# Fitting a nanobody to a RimI-like acetylase

How can one binder satisfy a surface that mixes greasy and aromatic side chains with charges of both signs? It must cover the nonpolar parts without burying a charge that has no partner. That is the problem posed by this site on the ribosomal protein S18 acetylase RimI-like enzyme from Micrococcales.

Target sequence: MTTILRDPVPADADALAQLHVASWRETYSHLVPDGFFTADYLAGRQKMWNHILSHPRAERCIQVADLAGTIVGFASVGRESAVKETTVAAQAQVEAIYVVAAHHGTGIGQALLDATLGDSPAALWVAKDNPRAVAFYRRNGFEFDGTEDIDPATPQLIDARMVR

Starting nanobody (VHH): QVQLQESGGGLVQPGGSLRLSCAASGSTLSRKLVGWYRQVPGKERELVATIDDIGFAYFADSARGRFTISRGNAKNTVYLQMNNLKPEDTAVYYCWSLRVFSPGPPTWGQGTQVTVSS

Predicted starting complex, target first:
Amino acid sequence: MTTILRDPVPADADALAQLHVASWRETYSHLVPDGFFTADYLAGRQKMWNHILSHPRAERCIQVADLAGTIVGFASVGRESAVKETTVAAQAQVEAIYVVAAHHGTGIGQALLDATLGDSPAALWVAKDNPRAVAFYRRNGFEFDGTEDIDPATPQLIDARMVR
Amino acid sequence: QVQLQESGGGLVQPGGSLRLSCAASGSTLSRKLVGWYRQVPGKERELVATIDDIGFAYFADSARGRFTISRGNAKNTVYLQMNNLKPEDTAVYYCWSLRVFSPGPPTWGQGTQVTVSS
């Protein structure tokens, strides 16, 4: 069986929401309050994914990794529109890359990054206490720039910005 | 702690306009889906409009064509421009935000009253 990268469709919204929350639960449960991932939290993420997939925009590139009809990962990159009167390239932001744990270390994360961002300069936010993600981004030329953000609802989750 | 503060509500005649503001402190809105909900006493909050982190907006049917939503990211603020207001738009309007692609629960403001004189 071969994993295929493809554009998402609106019917993918529920699967993406479930994968997204499952990945956060696996990765960040020790950094958020007990009971953080409620059914209402999942419902909110379903609404978010339905919104995003029903109104696709050129400024947001999303790819899903599909293994025989099952979504096993995704990546999302946002880009500012290029100003047509300037040579400055649009700034890109890696918004998310997630791969289910069973498929870590199989090259799917790299393939997703390559298909969404390519060689473009970009910024991203990553939890400082996520060494696998940090190592992955460093291998791809990203380094911390010293900027941090802490949402008071998850005070132990310190997001830090990386740039290349 | 992230706080959302609404302003710009008040009393207006039917057909009038109001501009609501939602200013954030303690965290930036630039990475968040931001929305406006409204609530009439005794009813559940209903969605009015949202704007995502790259500027795409969604409007409930009751607001479509009459309201617009925009970001002032330099001021960490989201605006709801409400035109051609009707008595049925009378409600408490709440700002709401949710982190896009990062963990975080929704954050709610304390609300601002909009009253369209009937």
């Amino acid at each position: 069986m071969t994993t295929i990268l493809r554009d998402p469709v609106p019917a993918d919204a529920d699967a993406l929401a479930q994968l997204h929350v499952a990945s956060w639960r696996e990765t960040y449960s020790h950094l958020v309050p007990d009971g953080f991932f409620t059914a209402d939290y999942l419902a909110g993420r379903q609404k978010m994914w339905n919104h995003i997939l029903s109104h696709p925009r050129a400024e947001r590139c999303i790819q899903v990794a599909d293994l025989a009809g099952t979504i096993v990962g995704f990546a999302s990159v946002g880009r500012e529109s290029a100003v047509k009167e300037t040579t400055v390239a649009a700034q890109a932001q890696v918004e998310a890359i997630y791969v289910v744990a069973a498929h870590h270390g199989t090259g799917i994360g790299q393939a997703l990054l390559d298909a969404t961002l390519g060689d473009s300069p970009a910024a991203l936010w990553v939890a400082k206490d996520n060494p696998r993600a940090v190592a992955f981004y460093r291998r791809n030329g990203f380094e911390f720039d010293g900027t941090e953000d802490i949402d008071p609802a998850t005070p132990q989750l310190i997001d830090a910005r990386m740039v290349r | 702690q992230v706080q959302l503060q609404e302003s710009g509500g008040g009393l207006v005649q039917p057909g009038g306009s109001l501009r609501l503001s939602c200013a954030a402190s303690g965290s930036t809105l630039s990475r968040k889906l931001v929305g406006w909900y409204r609530q009439v006493p005794g009813k559940e909050r209903e969605l009015v409009a949202t704007i995502d982190d790259i500027g795409f907006a969604y409007f409930a049917d009751s607001a479509r064509g009459r309201f617009t939503i925009s970001r002032g990211n330099a001021k960490n603020t989201v605006y709801l421009q409400m035109n051609n207001l009707k008595p049925e738009d009378t409600a408490v309007y709440y700002c709401w935000s949710l982190r896009v692609f990062s963990p975080g629960p929704p954050t709610w403001g304390q609300g601002t009253q909009v009253t369209v004189s009937s």

All structures and binding effects here are computed, not measured, and may be mistaken. Numbering runs sequentially along each chain, not by an antibody scheme. Every swap is in the binder, and each variant is made from and compared with the incumbent, the best design so far.

## The CDR1 and CDR3 loops

What follows from Lys32 to Asn with Pro103 to Gly? Lys32, in CDR1, forms a salt bridge with target Asp151, while Pro103, in CDR3, rests on target Trp24, Tyr28, Phe36 and Leu157. The variant ranks far better and becomes the incumbent. Asn32 has no lasting contact, but the backbone of Gly103 hydrogen-bonds to target Tyr41 and Arg45. Binder Phe101 and Gly104 gain backbone bonds to target His20 and Asp151, respectively. Glycine's flexibility may help the loop settle, though the credit cannot be divided between the swaps.

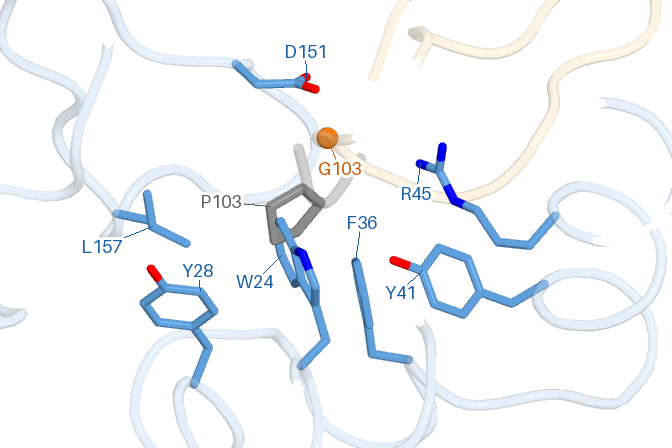
Pro103 to Gly near target Trp24, Phe36, Tyr41 and Arg45, with the old side chain gray, the new one orange and target residues blue. Only one of the repeated predictions is pictured each time, with dashes for its possible hydrogen bonds; the text goes by what most predictions agree on, which may be fewer bonds.

How does Arg31 to Ser with Leu98 to Gly fare? Arg31 lies against target Trp125 and pairs with Asp149, and Leu98 covers target Gly44 and Arg45. The pair is predicted to be highly deleterious and is discarded. No reliable pose emerges, but shrinking both residues plausibly removes charge pairing and nonpolar cover together.

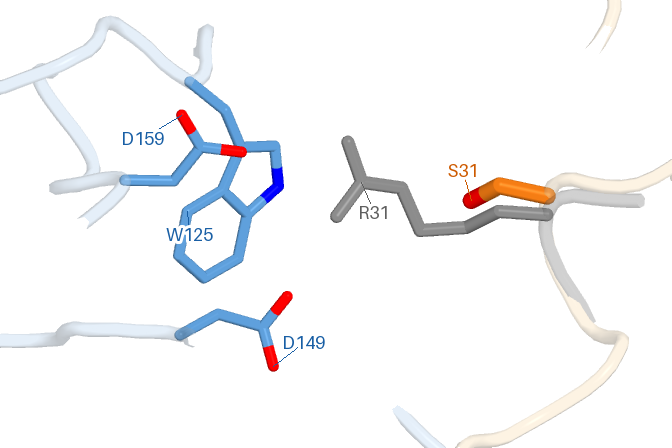
Arg31 to Ser, laid onto the earlier design's pose, near target Trp125, Asp149 and Asp159.

## CDR2 and the flanks of the CDR3 tip

What about Thr50 to Lys with Phe56 to Gln, both in CDR2? Thr50 hydrogen-bonds to target His51, and Phe56 leans on target Arg57. This variant ranks better and takes over as incumbent. Lys50 keeps the bond and also packs against His51, perhaps thanks to its longer chain, while Gln56 still meets Arg57. Binder Tyr37 gains a hydrogen bond to target Lys47, and binder Tyr58 and Leu98 reach target His51 and Met48, respectively. The backbone bonds of Gly103 and Gly104 disappear, so they seem dispensable.

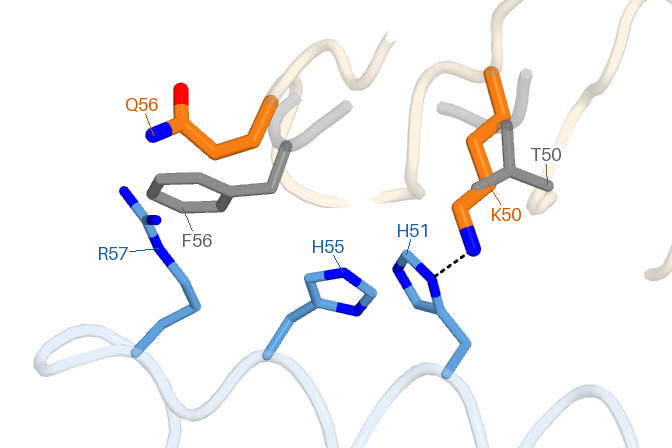
Thr50 to Lys and Phe56 to Gln beside target His51, His55 and Arg57.

What do Arg99 to Tyr and Gly103 to His do? Arg99 forms salt bridges with target Asp149 and Asp151 and a backbone bond to Arg45. Gly103 only grazes its surroundings, including target Trp24 and Phe36. The result is computed to be strongly unfavorable, and the incumbent stays. With no dependable pose, lost charge pairing and a crowded loop are only possible explanations.

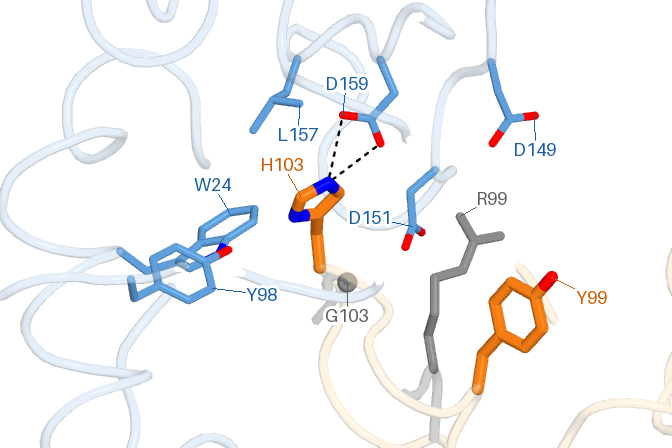
Arg99 to Tyr and Gly103 to His near target Trp24, Asp149 and Asp151.

And Asp52 to Thr with Leu98 to Tyr? Asp52 hydrogen-bonds to and lies against target His51, while Leu98 covers target Gly44, Arg45 and Met48. The variant ranks far lower and is dropped. Its pose is too uncertain to read, though threonine may suit the histidine less well, or tyrosine may fit poorly against the helix.

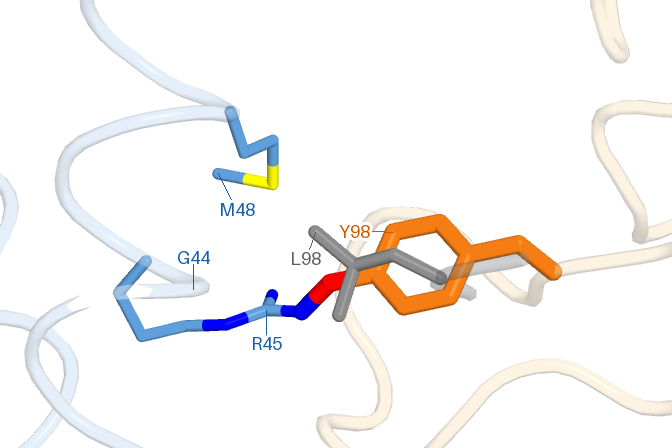
Leu98 to Tyr beside target Gly44, Arg45 and Met48.

Where do Leu98 to Trp and Gly103 to Ile lead? Leu98 sits on that same target helix, and Gly103 makes only glancing contacts. The pair is predicted to be very harmful and is not kept. Trp98 retains leucine's partners, and Ile103 meets target Trp24, Tyr28, Phe36 and Phe37, with backbone bonds to Tyr41 and Arg45. However, binder Ser27, Leu33 and Tyr37 lose contacts, suggesting that bulk here disturbs the fit elsewhere.

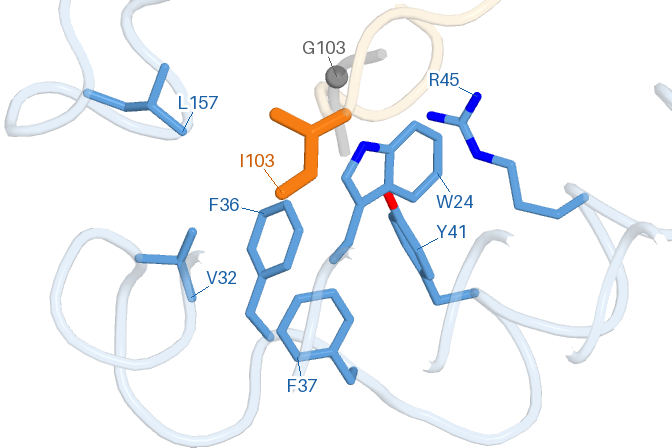
Gly103 to Ile among target Trp24, Phe36, Phe37, Tyr41 and Arg45.

## Around the charged contacts

What comes of Leu33 to Ile with Asp53 to Glu? Leu33 touches target His51, and Asp53 pairs with target Arg60 close to the like-charged Glu95. The variant ranks worse, leaving the incumbent in place. Both new residues keep those partners, but binder Asp52 loses its bond to His51 and Gln56 leaves target Arg57. Small changes of shape may unsettle neighbors.

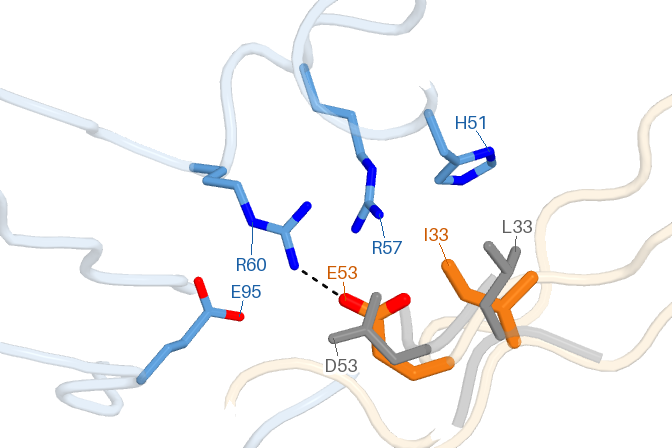
Leu33 to Ile and Asp53 to Glu near target His51, Arg60 and Glu95.

How about Asp53 to Arg with Arg99 to Lys? Asp53 pairs with target Arg60, and Arg99 with target Asp149 and Asp151. This combination ranks much lower and is set aside. Lys99 preserves the salt bridges, but Arg53 engages target Glu80 and Gln93 in a shifted pose. Binder Tyr37 and Lys50 lose their hydrogen bonds. Repulsion from Arg60 could contribute to the shift.

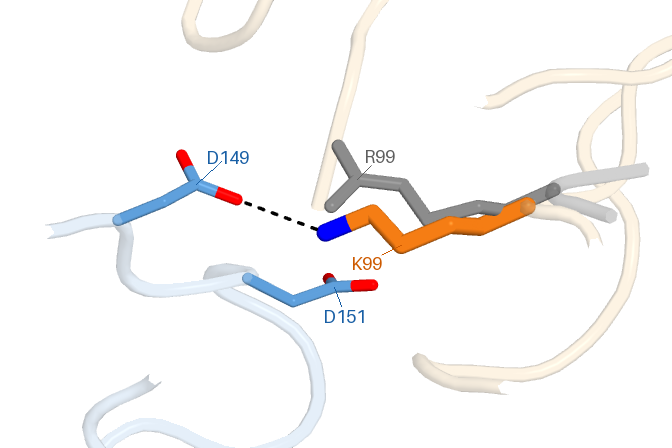
Arg99 to Lys beside target Asp149 and Asp151.

What is the effect of Ser27 to Leu with Tyr58 to Val? Ser27 touches target Pro152, and Tyr58 spans target His51 and His55. The pair is computed to be unfavorable and goes no further. Leu27 finds no steady partner, and Val58 reaches only His55, probably being too short to cover both rings.

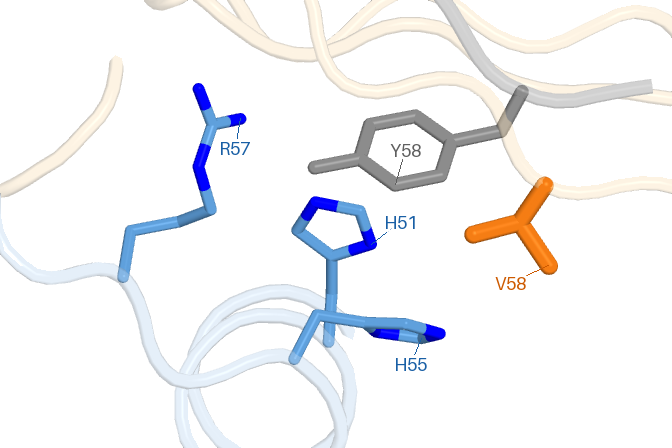
Tyr58 to Val near target His51, His55 and Arg57.

How do Gly26 to Phe and Arg99 to Asn compare with the incumbent? Gly26 brushes target Pro152, while Arg99 bridges target Asp149 and Asp151. The variant ranks far worse and is rejected. Phe26 adds no real packing, and Asn99 keeps only the backbone bond to target Arg45. Binder Arg31 also loses Asp149, so unpartnered target acids are a likely cost.

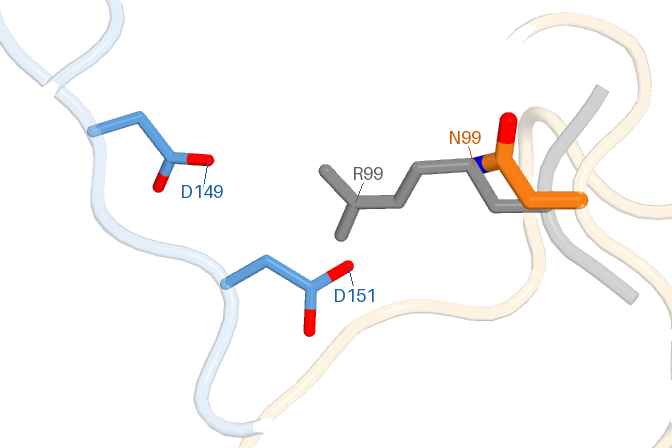
Arg99 to Asn beside target Asp149 and Asp151.

What happens with Asp53 to Ile and Tyr58 to Gln? Asp53 pairs with target Arg60, and Tyr58 lies across target His51 and His55. The change is predicted to be strongly deleterious, so the incumbent stands. Gln58 hydrogen-bonds to both histidines, and binder Asp52 takes over Arg60. Yet Ile53 presses a greasy group against target Glu95, and binder Tyr37 and Lys50 lose their bonds, which may outweigh the gains.

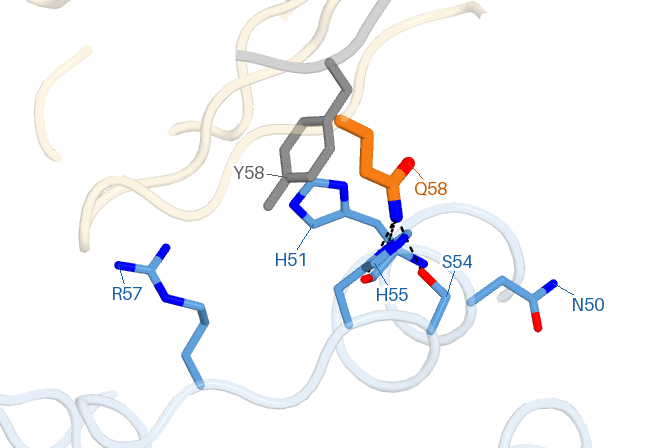
Tyr58 to Gln near target His51, Ser54 and His55.

## The histidine patch and the hydrophobic pocket

What of Leu33 to Tyr with Tyr58 to Leu? Both old residues touch target His51, and Tyr58 also meets His55. The variant ranks far lower and is not adopted. Tyr33 adds target Met48 and Leu58 retains both histidines, but binder Tyr37, Lys50 and Asp52 lose hydrogen bonds. Repacking around His51 may spoil their geometry.

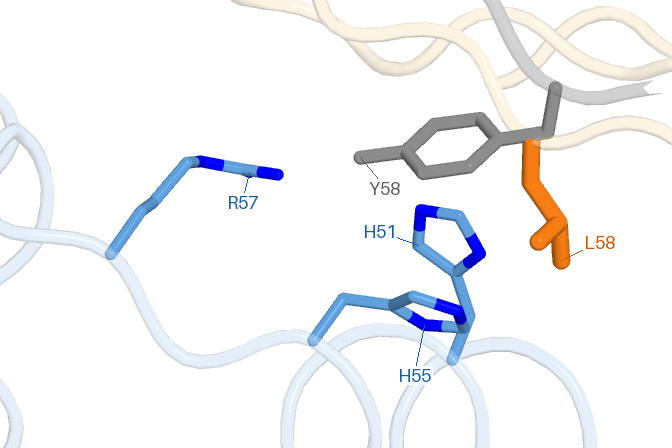
Tyr58 to Leu beside target His51, His55 and Arg57.

How does Tyr58 to Arg with Gly103 to Pro turn out? Tyr58 covers the same target histidines, and Gly103 skims target Trp24 and Phe36. The pair is predicted to be very harmful and is abandoned. Arg58 still meets both histidines, and Pro103 rests on target Trp24, Phe36 and Leu157. Binder Tyr37 and Lys50 again lose their bonds, possibly because a stiffer loop alters how the binder sits.

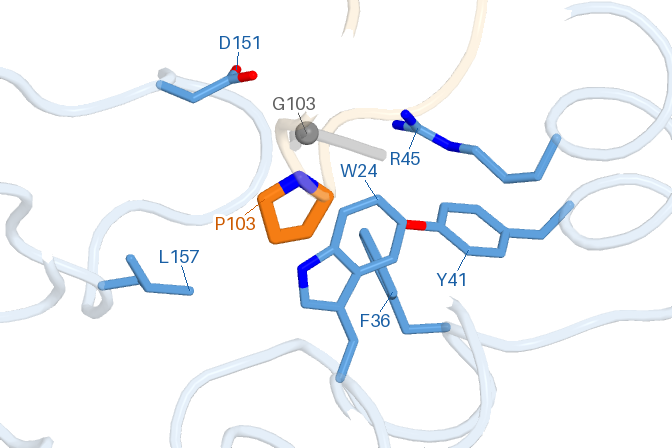
Gly103 to Pro among target Trp24, Phe36, Tyr41 and Leu157.

And if Phe101 to Tyr accompanies Gly103 to Pro? Phe101 fills a target pocket lined by His20, Met48, Trp49, Ile52, Phe74, Ser76, Glu95 and Ala96, while Gly103 touches little. This is computed to be highly unfavorable, and the incumbent remains. Tyr101 hydrogen-bonds to Ser76 but loses Met48, Ile52 and Phe74, and Pro103 meets target Trp24, Tyr28 and Leu157. The hydroxyl may displace the ring, although proline could equally be responsible.

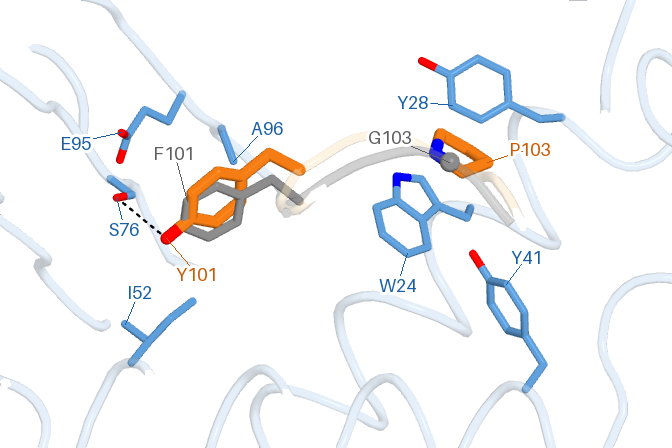
Phe101 to Tyr and Gly103 to Pro near target Trp24, Ile52, Ser76 and Glu95.

## The rim beside the target's arginines

What results from Ser27 to Pro with Ile54 to Val? Ser27 touches target Pro152, and Ile54 rests on target Arg57. The pair is predicted to be neutral and is not carried forward. Both new residues keep those contacts, suggesting some tolerance for compact side chains. Binder Arg31 loses its salt bridge to target Asp149 at no evident net cost.

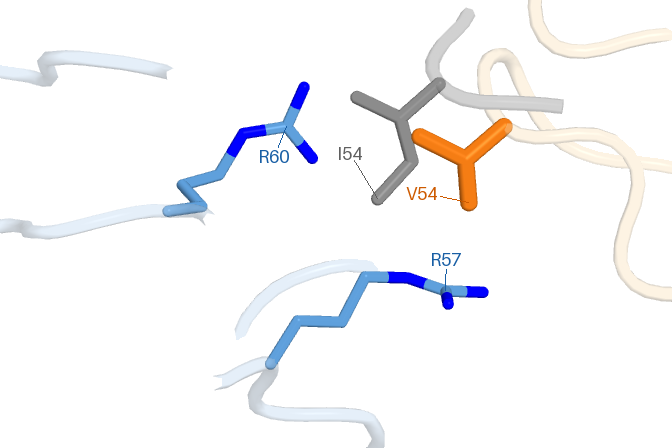
Ile54 to Val beside target Arg57 and Arg60.

What does Ile54 to Glu with Tyr58 to Ser bring? Ile54 lies on target Arg57, and Tyr58 on target His51 and His55. The variant ranks much worse and is left behind. Glu54 pairs with target Arg60 but approaches the like-charged Glu95, while Ser58 scarcely reaches His55. Repulsion and lost cover probably outweigh the new salt bridge.

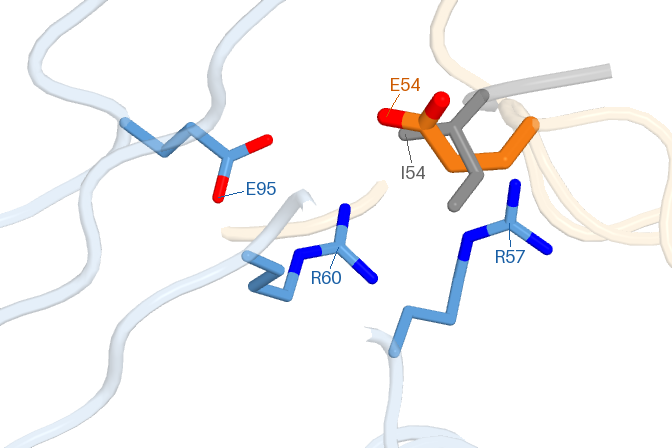
Ile54 to Glu near target Arg57, Arg60 and Glu95.

## What the target wants

The best design overall carries Lys32 to Asn, Thr50 to Lys, Phe56 to Gln and Pro103 to Gly. It ranks far better than the start, with a confidently predicted interface.

Final sequence: QVQLQESGGGLVQPGGSLRLSCAASGSTLSRNLVGWYRQVPGKERELVAKIDDIGQAYFADSARGRFTISRGNAKNTVYLQMNNLKPEDTAVYYCWSLRVFSGGPPTWGQGTQVTVSS

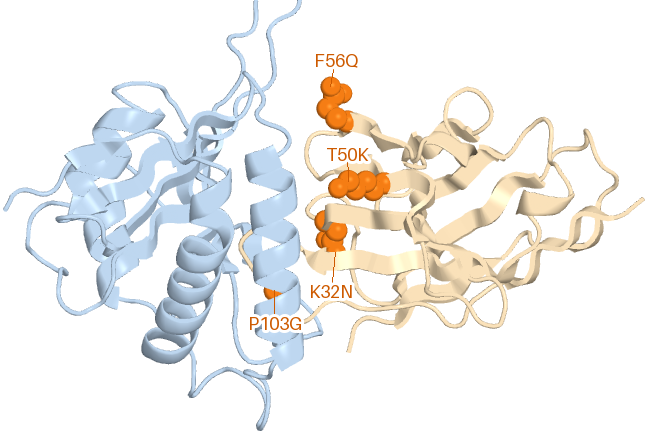
The whole final complex, with the target pale blue, the binder pale orange and side chains that differ from the start as orange spheres.

Because swaps come in pairs, preferences at single positions are inferences. In CDR3, the predictions favor Phe101 in the hydrophobic pocket, a medium nonpolar Leu98 against the helix, Arg99 facing the target's Asp149 and Asp151, and a small, flexible Gly103. Around target His51 and His55, they favor binder Leu33 and an aromatic Tyr58 for packing, with Lys50 and Asp52 supplying hydrogen bonds. They also favor a short acid at binder position 53, facing target Arg60.

The predictions discourage bulk or rigidity at binder position 103, large rings at 98, loss of the positive charge at 99 and more acid near target Glu95. Above all, they favor preserving the whole fit, since new local contacts often come with the loss of bonds elsewhere, such as that from binder Tyr37 to target Lys47.